Tuning a nanobody against a Rhodocyclales cytochrome c

A lone arginine stands out among the lysines, glutamates, threonines and small hydrophobic residues of this mostly helical site. The target was a cytochrome c from Rhodocyclales, and the binder a 121-residue nanobody. All structures and outcomes here were computed, not measured in an experiment.

Target sequence: MKKKLAHLALAAVLAGSAFTASGAVDEDFMRNVEDTFKSADSAIGLKDAKTATADARELEKMFKEVVDHYVKKGDAEEGVKLSEKSIALSTKIVTTVAANDFDSAAAASAELGRACKTCHNVYKQD

Starting nanobody: QVQLQESGGGLVQPGGSLRLSCAASGRTSSSYADSWFRQAPGKEREFVATANWRYGITFYADSVQGRFTVSRDNAKNTVYLQMNSLKPEDTAVYYCAILGDDDDDDIYLYWGQGTQVTVSS

The predicted pose of the binder on its target:
Amino acid sequence: MKKKLAHLALAAVLAGSAFTASGAVDEDFMRNVEDTFKSADSAIGLKDAKTATADARELEKMFKEVVDHYVKKGDAEEGVKLSEKSIALSTKIVTTVAANDFDSAAAASAELGRACKTCHNVYKQD
Amino acid sequence: QVQLQESGGGLVQPGGSLRLSCAASGRTSSSYADSWFRQAPGKEREFVATANWRYGITFYADSVQGRFTVSRDNAKNTVYLQMNSLKPEDTAVYYCAILGDDDDDDIYLYWGQGTQVTVSS
Repeated sequence: MKKKLAHLALAAVLAGSAFTASGAVDEDFMRNVEDTFKSADSAIGLKDAKTATADARELEKMFKEVVDHYVKKGDAEEGVKLSEKSIALSTKIVTTVAANDFDSAAAASAELGRACKTCHNVYKQD
Repeated sequence: QVQLQESGGGLVQPGGSLRLSCAASGRTSSSYADSWFRQAPGKEREFVATANWRYGITFYADSVQGRFTVSRDNAKNTVYLQMNSLKPEDTAVYYCAILGDDDDDDIYLYWGQGTQVTVSS
């Protein structure tokens, strides 16, 4: 009697109160990702190479933390792939801005925005 | 001074394969990312592939996904683009772009001279 009640009920309650927001990737971090992306996108539109490069480089670092988060979580292949794609798109922004190709940088930023939105929705469902 | 030497282009029939090389000389620092671009006659330059070696990520344009592969030989400081199942629409001048940085986040982009790839019967 006591083993059944203690293990099942308490485990379910503790699992129910366990949070998906832990470690370095939390809601504040994801907000910073979104703000940094918006800054990069705006800088690309203004052809501000210095700001666009700095923001895209920061996005590479932030998306690496997102990759590490999903790898550590396990069983999150979609989250891993989306965040890896987001690193690659951030690198594409750095490369195309350095080449003074803001049309390609804008296209990469648009694709990153779609990937980022999808990744954010996956994170919130946890 | 970093110098880039592209090679391996040429004429190939549809369905064929080529391996492009991009060798850097003059510096011992490795790049943090390498990219391949291409430009067909009368078209704008387009992205083909990126490898971000710092984060271990590769990414391809949709038009080449599954057919092209980026790799690196660390000992030779050489980046490769393996191109399989080539199509006439892959005809272009292919450029490597090596992206380096320093401790202060300054970004340096080095372009190769380009190598012609022609896919036709």

Numbering runs sequentially along each chain, without an antibody scheme. Each step changed the incumbent, the best design up to that point. Target residues are labelled as such, and all others belong to the nanobody.

Step 1. G100L and I107V both fell in CDR3. G100 had no steady contact, while I107 lay against target T53, R57 and V94. The binder bearing them was predicted to outperform the starting design and became the incumbent. V107 kept the same partners with a smaller side chain, L100 made no lasting contact, and L99 left target T95. These contacts did not explain the gain.

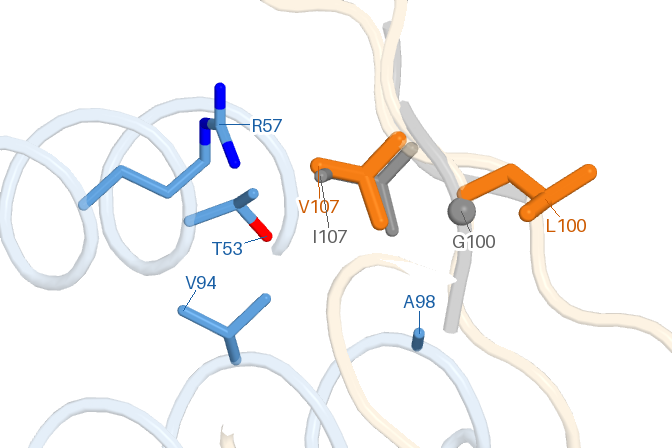
I107V and G100L near target T53, R57, V94 and A98, with old side chains gray, new ones orange and target residues blue. In every panel, a dashed line is a polar contact in that particular model; the text counts only contacts that most of the models share.

Step 2. S35F, Y55W, F59L and D101L came together. S35 in CDR1 grazed target T95. In CDR2, Y55 met target E60, K64 and I87, and F59 covered target A88, L89 and K92, while D101 formed a salt bridge with target R57. Carrying these changes, the binder was impaired in predicted binding. F35 and W55 added contacts, but L59 kept only target A88, and both D101 and D105 lost their bridges to the arginine. The added bulk apparently could not make up for those losses.

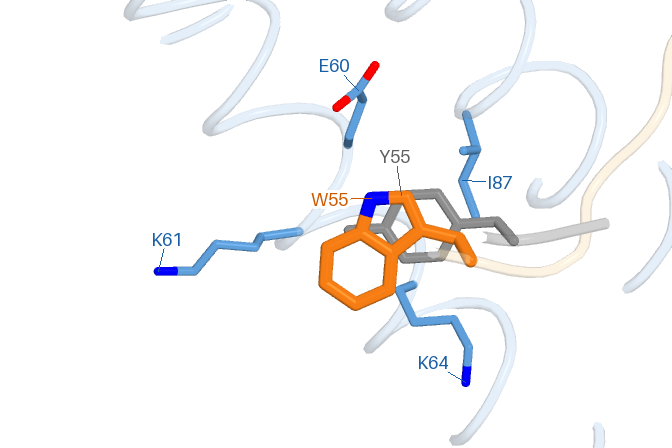
Y55W beside target E60, K61, K64 and I87.

Step 3. Next were S35R, I57L, F59L and D105E. S35 brushed target T95, I57 and F59 lay along the target helix from E84 to K92, and D105 paired with target R57. This variant was expected to bind far less strongly than the incumbent. It could not be placed reliably, so its contacts were unknown. Arginine may have been too large for position 35, but no single change could be blamed.

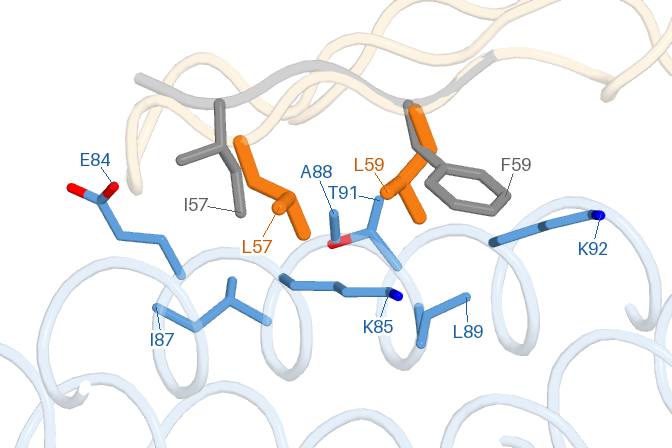
F59L and I57L overlaid on the earlier pose, near target E84, A88, L89 and K92.

Step 4. This step combined N52Q, R54V, D101Q and L109Q. N52 hydrogen-bonded to target E60 and T91, R54 sat near the like charge of target R57, D101 bridged to that arginine, and L109 rested on target A98 and A99. Predicted affinity came out about even, and the incumbent stayed. Q52 kept the bond to target T91, Q101 hydrogen-bonded to target R57, and Q109 to the backbone of target A99. Removing the repulsion at position 54 may have offset the lost salt bridge.

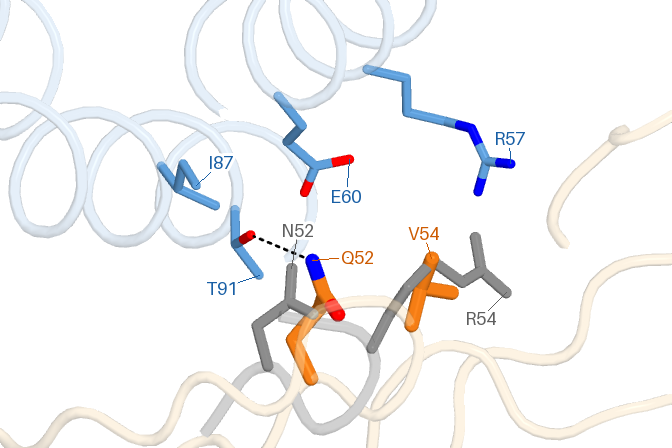
N52Q and R54V near target R57, E60, I87 and T91.

Step 5. The changes were Y32I, N52R, F59L and D105N. Y32 in CDR1 and N52 both hydrogen-bonded to target E60, F59 covered target A88, L89 and K92, and D105 paired with target R57. Against the target, the modelled variant performed far worse than the incumbent. No trustworthy pose emerged. Giving up a hydroxyl, two rings and an acid at once may have left too little to anchor it.

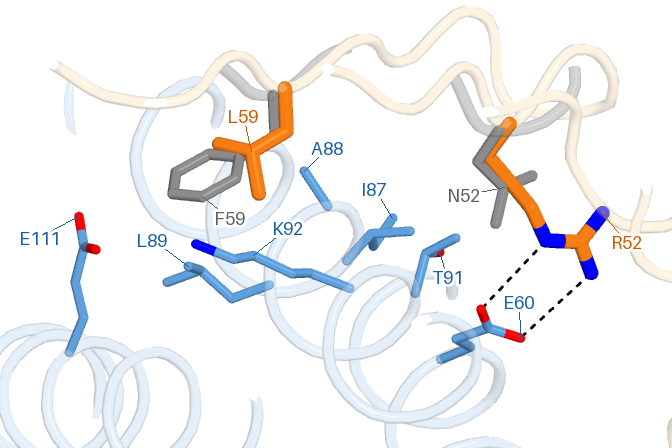
F59L and N52R near target E60, A88, L89, T91 and K92.

Step 6. D101Y and D105G replaced the two CDR3 aspartates that formed salt bridges with target R57. The pair was predicted to weaken binding greatly. Y101 leaned on the arginine and the G105 backbone hydrogen-bonded to it, but neither offered a negative charge. The arginine probably needed at least one acidic partner, which step 4 had preserved and step 2 had not.

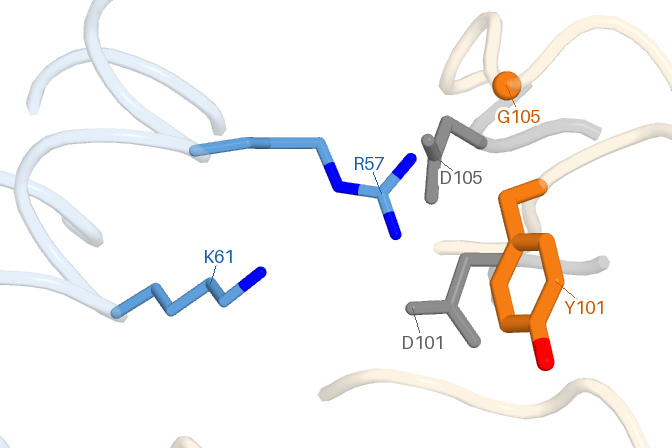
D101Y and D105G beside target R57 and K61.

Step 7. T50H and N52E altered CDR2, where T50 only skimmed target A88, T91 and T95, and N52 hydrogen-bonded to target E60 and T91. The binder bearing both outperformed the incumbent in the prediction and replaced it. H50 settled against target T91 and K92, E52 against target A88, and framework F47 reached target D101 and S104. Y32 left target E60, and R54 no longer sat close to target R57. The larger histidine plausibly filled space that threonine had left open, although the two changes were not separated.

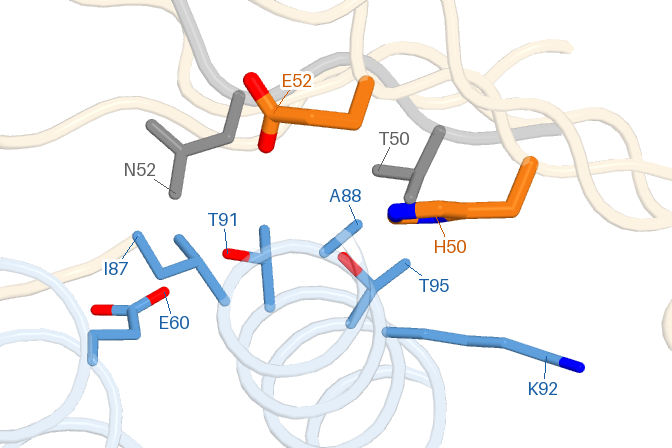
T50H and N52E among target E60, A88, T91, K92 and T95.

Step 8. Y32W, H50L, Y55Q and I57Q followed. Y32 lightly touched target R57 and T91, H50 met target T91 and K92, Y55 lay on target E84 and I87, and I57 on target E84, K85 and A88. Carrying this set, the binder was severely impaired in computed binding. The pose moved, with W32 now at target T96, L50 at target T95, and neither glutamine in steady contact. Flexible polar side chains were probably poor substitutes for the nonpolar surface that had held CDR2 on the helix.

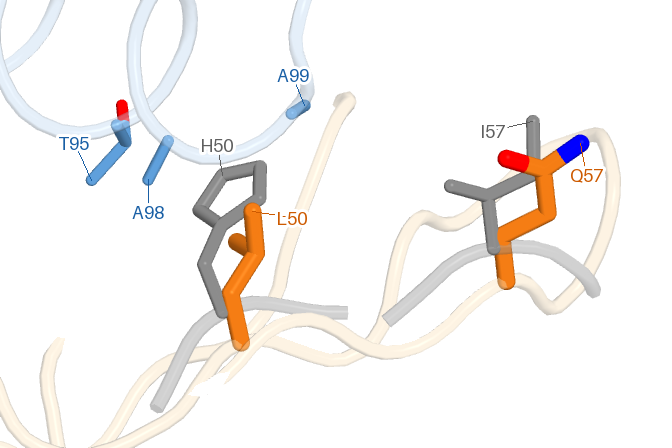
H50L and I57Q near target T95, A98 and A99, with the old binder overlaid on the new pose.

Step 9. This step brought S35A, I57F, D101E and D105G. S35 grazed target T95, I57 contacted target E84, K85 and A88, and D101 bridged to target R57, which D105 by now hardly reached. The variant was predicted to bind more strongly and became the incumbent. A35 still grazed the threonine, F57 kept the isoleucine's partners, E101 retained the salt bridge, and the G105 backbone hydrogen-bonded to the arginine. H50 also gained a hydrogen bond to target T95. Unlike in step 6, D105G left an acid in place, which may explain why it was tolerated.

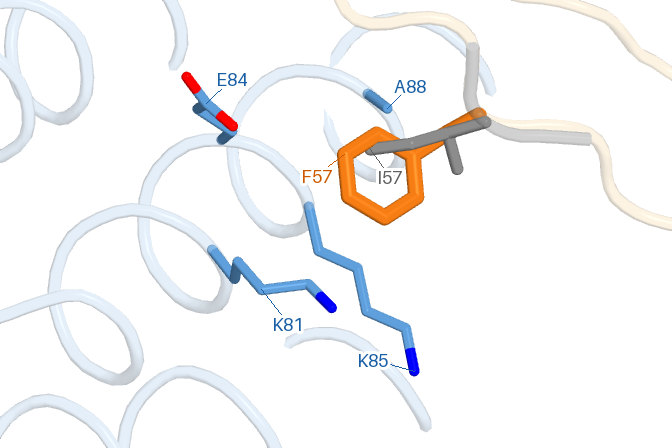
I57F beside target K81, E84, K85 and A88.

Step 10. D34T came with three reversions, H50T, E52N and F57I. D34 had no steady contact, H50 spanned target T91, K92 and T95, E52 met target A88 and T91, and F57 covered target E84, K85 and A88. Predicted affinity came out far behind the incumbent's. N52 regained its old hydrogen bonds, but T50 only skimmed the helix, T34 found no partner, and R54 again approached target R57. The smaller CDR2 side chains probably fitted less closely.

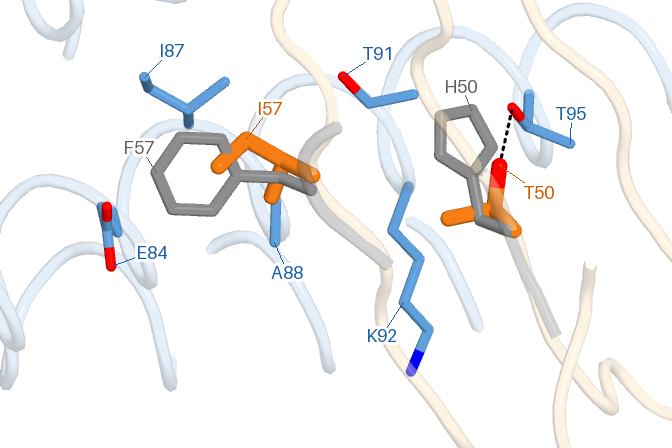
F57I and H50T near target E84, A88, T91, K92 and T95, with the old binder overlaid on the new pose.

Step 11. H50T and E101D shortened two side chains. H50 had contacted target T91, K92 and T95, and E101 had bridged to target R57. The modelled variant performed far worse against the target. T50 still hydrogen-bonded to target T95 and D101 kept the salt bridge, but position 50 lost target K92, F47 lost target S104, and Y32 lost its bond to the arginine. Side-chain reach thus seemed to matter, at one position or both.

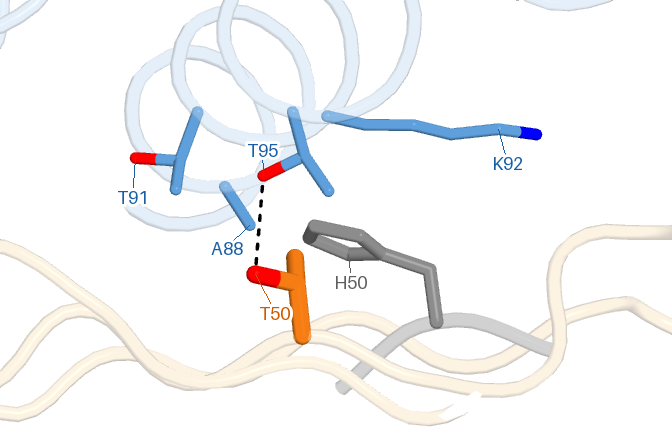
H50T beside target A88, T91, K92 and T95.

Step 12. Y32F removed a hydroxyl from a residue hydrogen-bonded to target R57 and E60, and L109R replaced the leucine on target A98 and A99. Together they were predicted to weaken binding sharply. F32 only brushed target T91, R109 kept just target A98, and L99 lost target V94. Either the missing hydrogen bonds or a long, charged side chain beside the alanines could have been responsible.

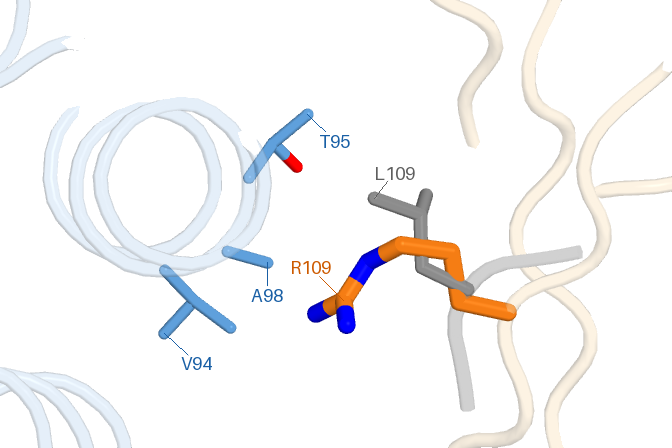
L109R near target V94, T95 and A98, with the old binder overlaid on the new pose.

Step 13. Y32H altered the same tyrosine, and V107S replaced the valine against target R57 and V94. The binder bearing them was predicted to perform like the incumbent, which stayed. H32 had no stable contact, while S107 hydrogen-bonded to target R57 and L109 gained target T95. The tyrosine's bonds were apparently dispensable here, perhaps because serine compensated. That shifted suspicion for step 12 toward L109R without settling it.

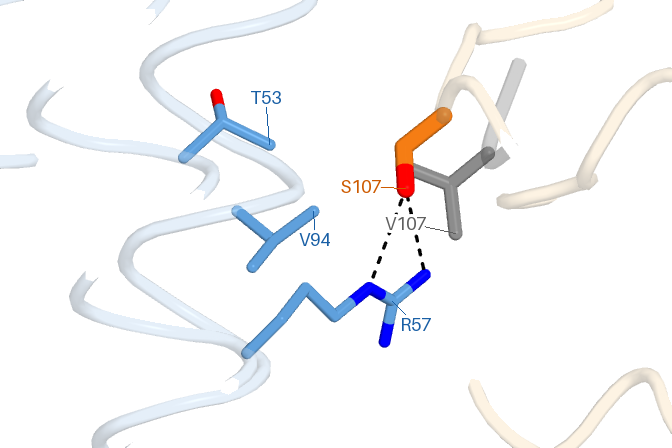
V107S beside target T53, R57 and V94.

Step 14. A35S and F57K changed the alanine skimming target T95 and the ring over target E84, K85 and A88. This variant was expected to bind far less strongly. Both positions kept their partners, but H50 and Y32 each lost a hydrogen bond, and R54 came near target K64. Lysine lacked the ring's broad face and brought positive charge beside target K85, a likely cost, though S35 may have contributed.

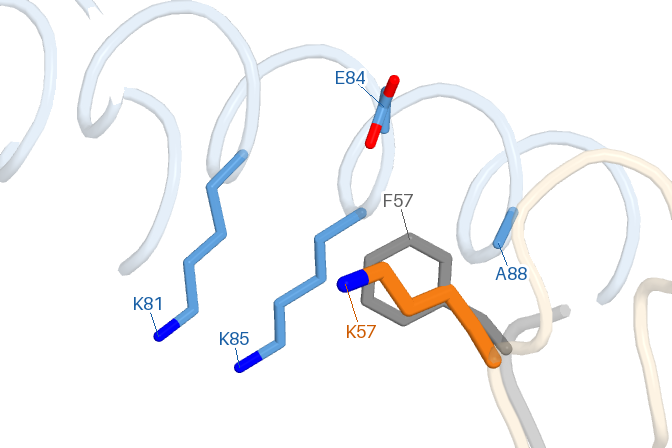
F57K beside target K81, E84, K85 and A88.

Step 15. Y32P, Y55N, F57N and L109I were combined. Y32 bonded to target R57 and E60, Y55 and F57 covered the target helix from E84 to A88, and L109 met target A98 and A99. Computed affinity fell far behind. The binder shifted, P32 had no steady contact, and N55, N57 and I109 kept only target E84, A88 and A98, respectively. As in step 8, polar replacements at 55 and 57 probably loosened CDR2.

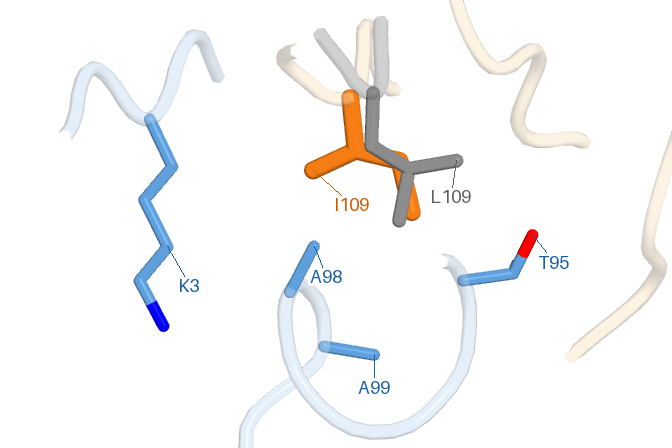
L109I near target T95, A98 and A99, with the old binder overlaid on the new pose.

Step 16. F57Y and F59L changed the ring on target E84, K85 and A88 and the ring on target A88, L89 and K92. The variant performed worse than the incumbent in the model. Y57 kept its contacts and added a hydrogen bond to the backbone of target K81, whereas L59 lost target A88 and V107 lost target V94. The leucine was the likelier liability, since every variant containing it had lost ground, though always alongside other changes.

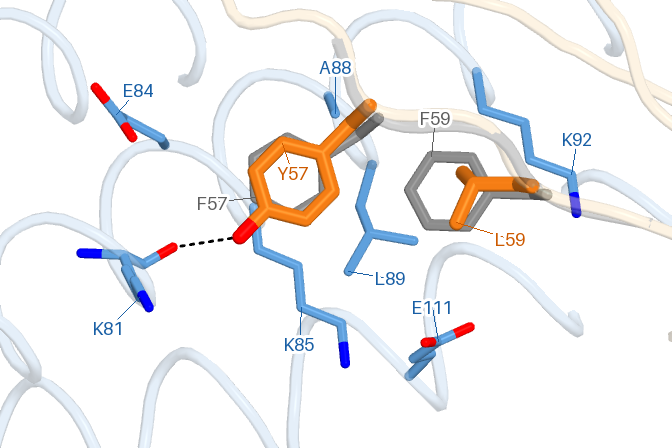
F57Y and F59L near target K81, E84, K85, A88, L89 and K92.

Step 17. E52I replaced the glutamate against target A88 and T91, and F59V the ring over target A88, L89 and K92. The pair was predicted to weaken binding greatly. I52 kept both partners, but V59 lost target L89, Y55 lost target E84, and F57 lost target K85. Valine was probably too short to span this surface, though the loss of the acid at 52 could also have mattered.

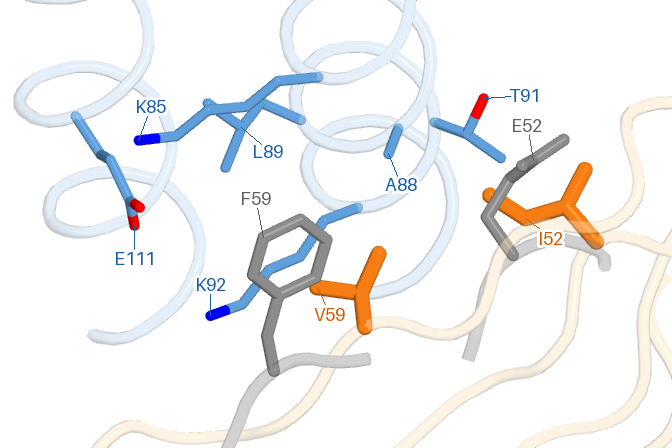
F59V and E52I near target K85, A88, L89, T91 and K92.

The best design overall came from step 9 and carried S35A, T50H, N52E, I57F, G100L, D101E, D105G and I107V. Its predicted binding was far better than the starting design's, and its interface was modelled with confidence.

Final nanobody: QVQLQESGGGLVQPGGSLRLSCAASGRTSSSYADAWFRQAPGKEREFVAHAEWRYGFTFYADSVQGRFTVSRDNAKNTVYLQMNSLKPEDTAVYYCAILLEDDDGDVYLYWGQGTQVTVSS

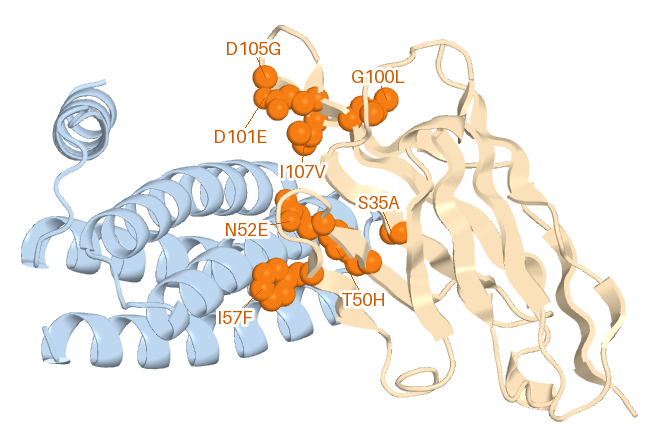
The final complex, with the target pale blue, the binder pale orange and side chains that differ from the start as orange spheres.

Because changes always came in groups, the preferences at individual positions remain inferences. The predictions favored broad rings along the target helix from E84 to T95: Y55 on target E84 and I87, F57 on target E84, K85 and A88, F59 on target A88, L89 and K92, and H50 on target T91, K92 and T95. E52 sat among them, with a small residue nearby at 35. At target R57 they favored an acidic partner, E101 in the best design, supported by the G105 backbone. L99, V107, L109 and framework W111 covered the nonpolar patch of target V94, A98 and A99.

Positions 32, 107 and 109 accepted some polar replacements in the right company. The predictions argued against leaving target R57 without an acid, shrinking 50 or 59, putting flexible polar side chains at 55 or 57, and adding positive charge at 35, 52, 57 or 109.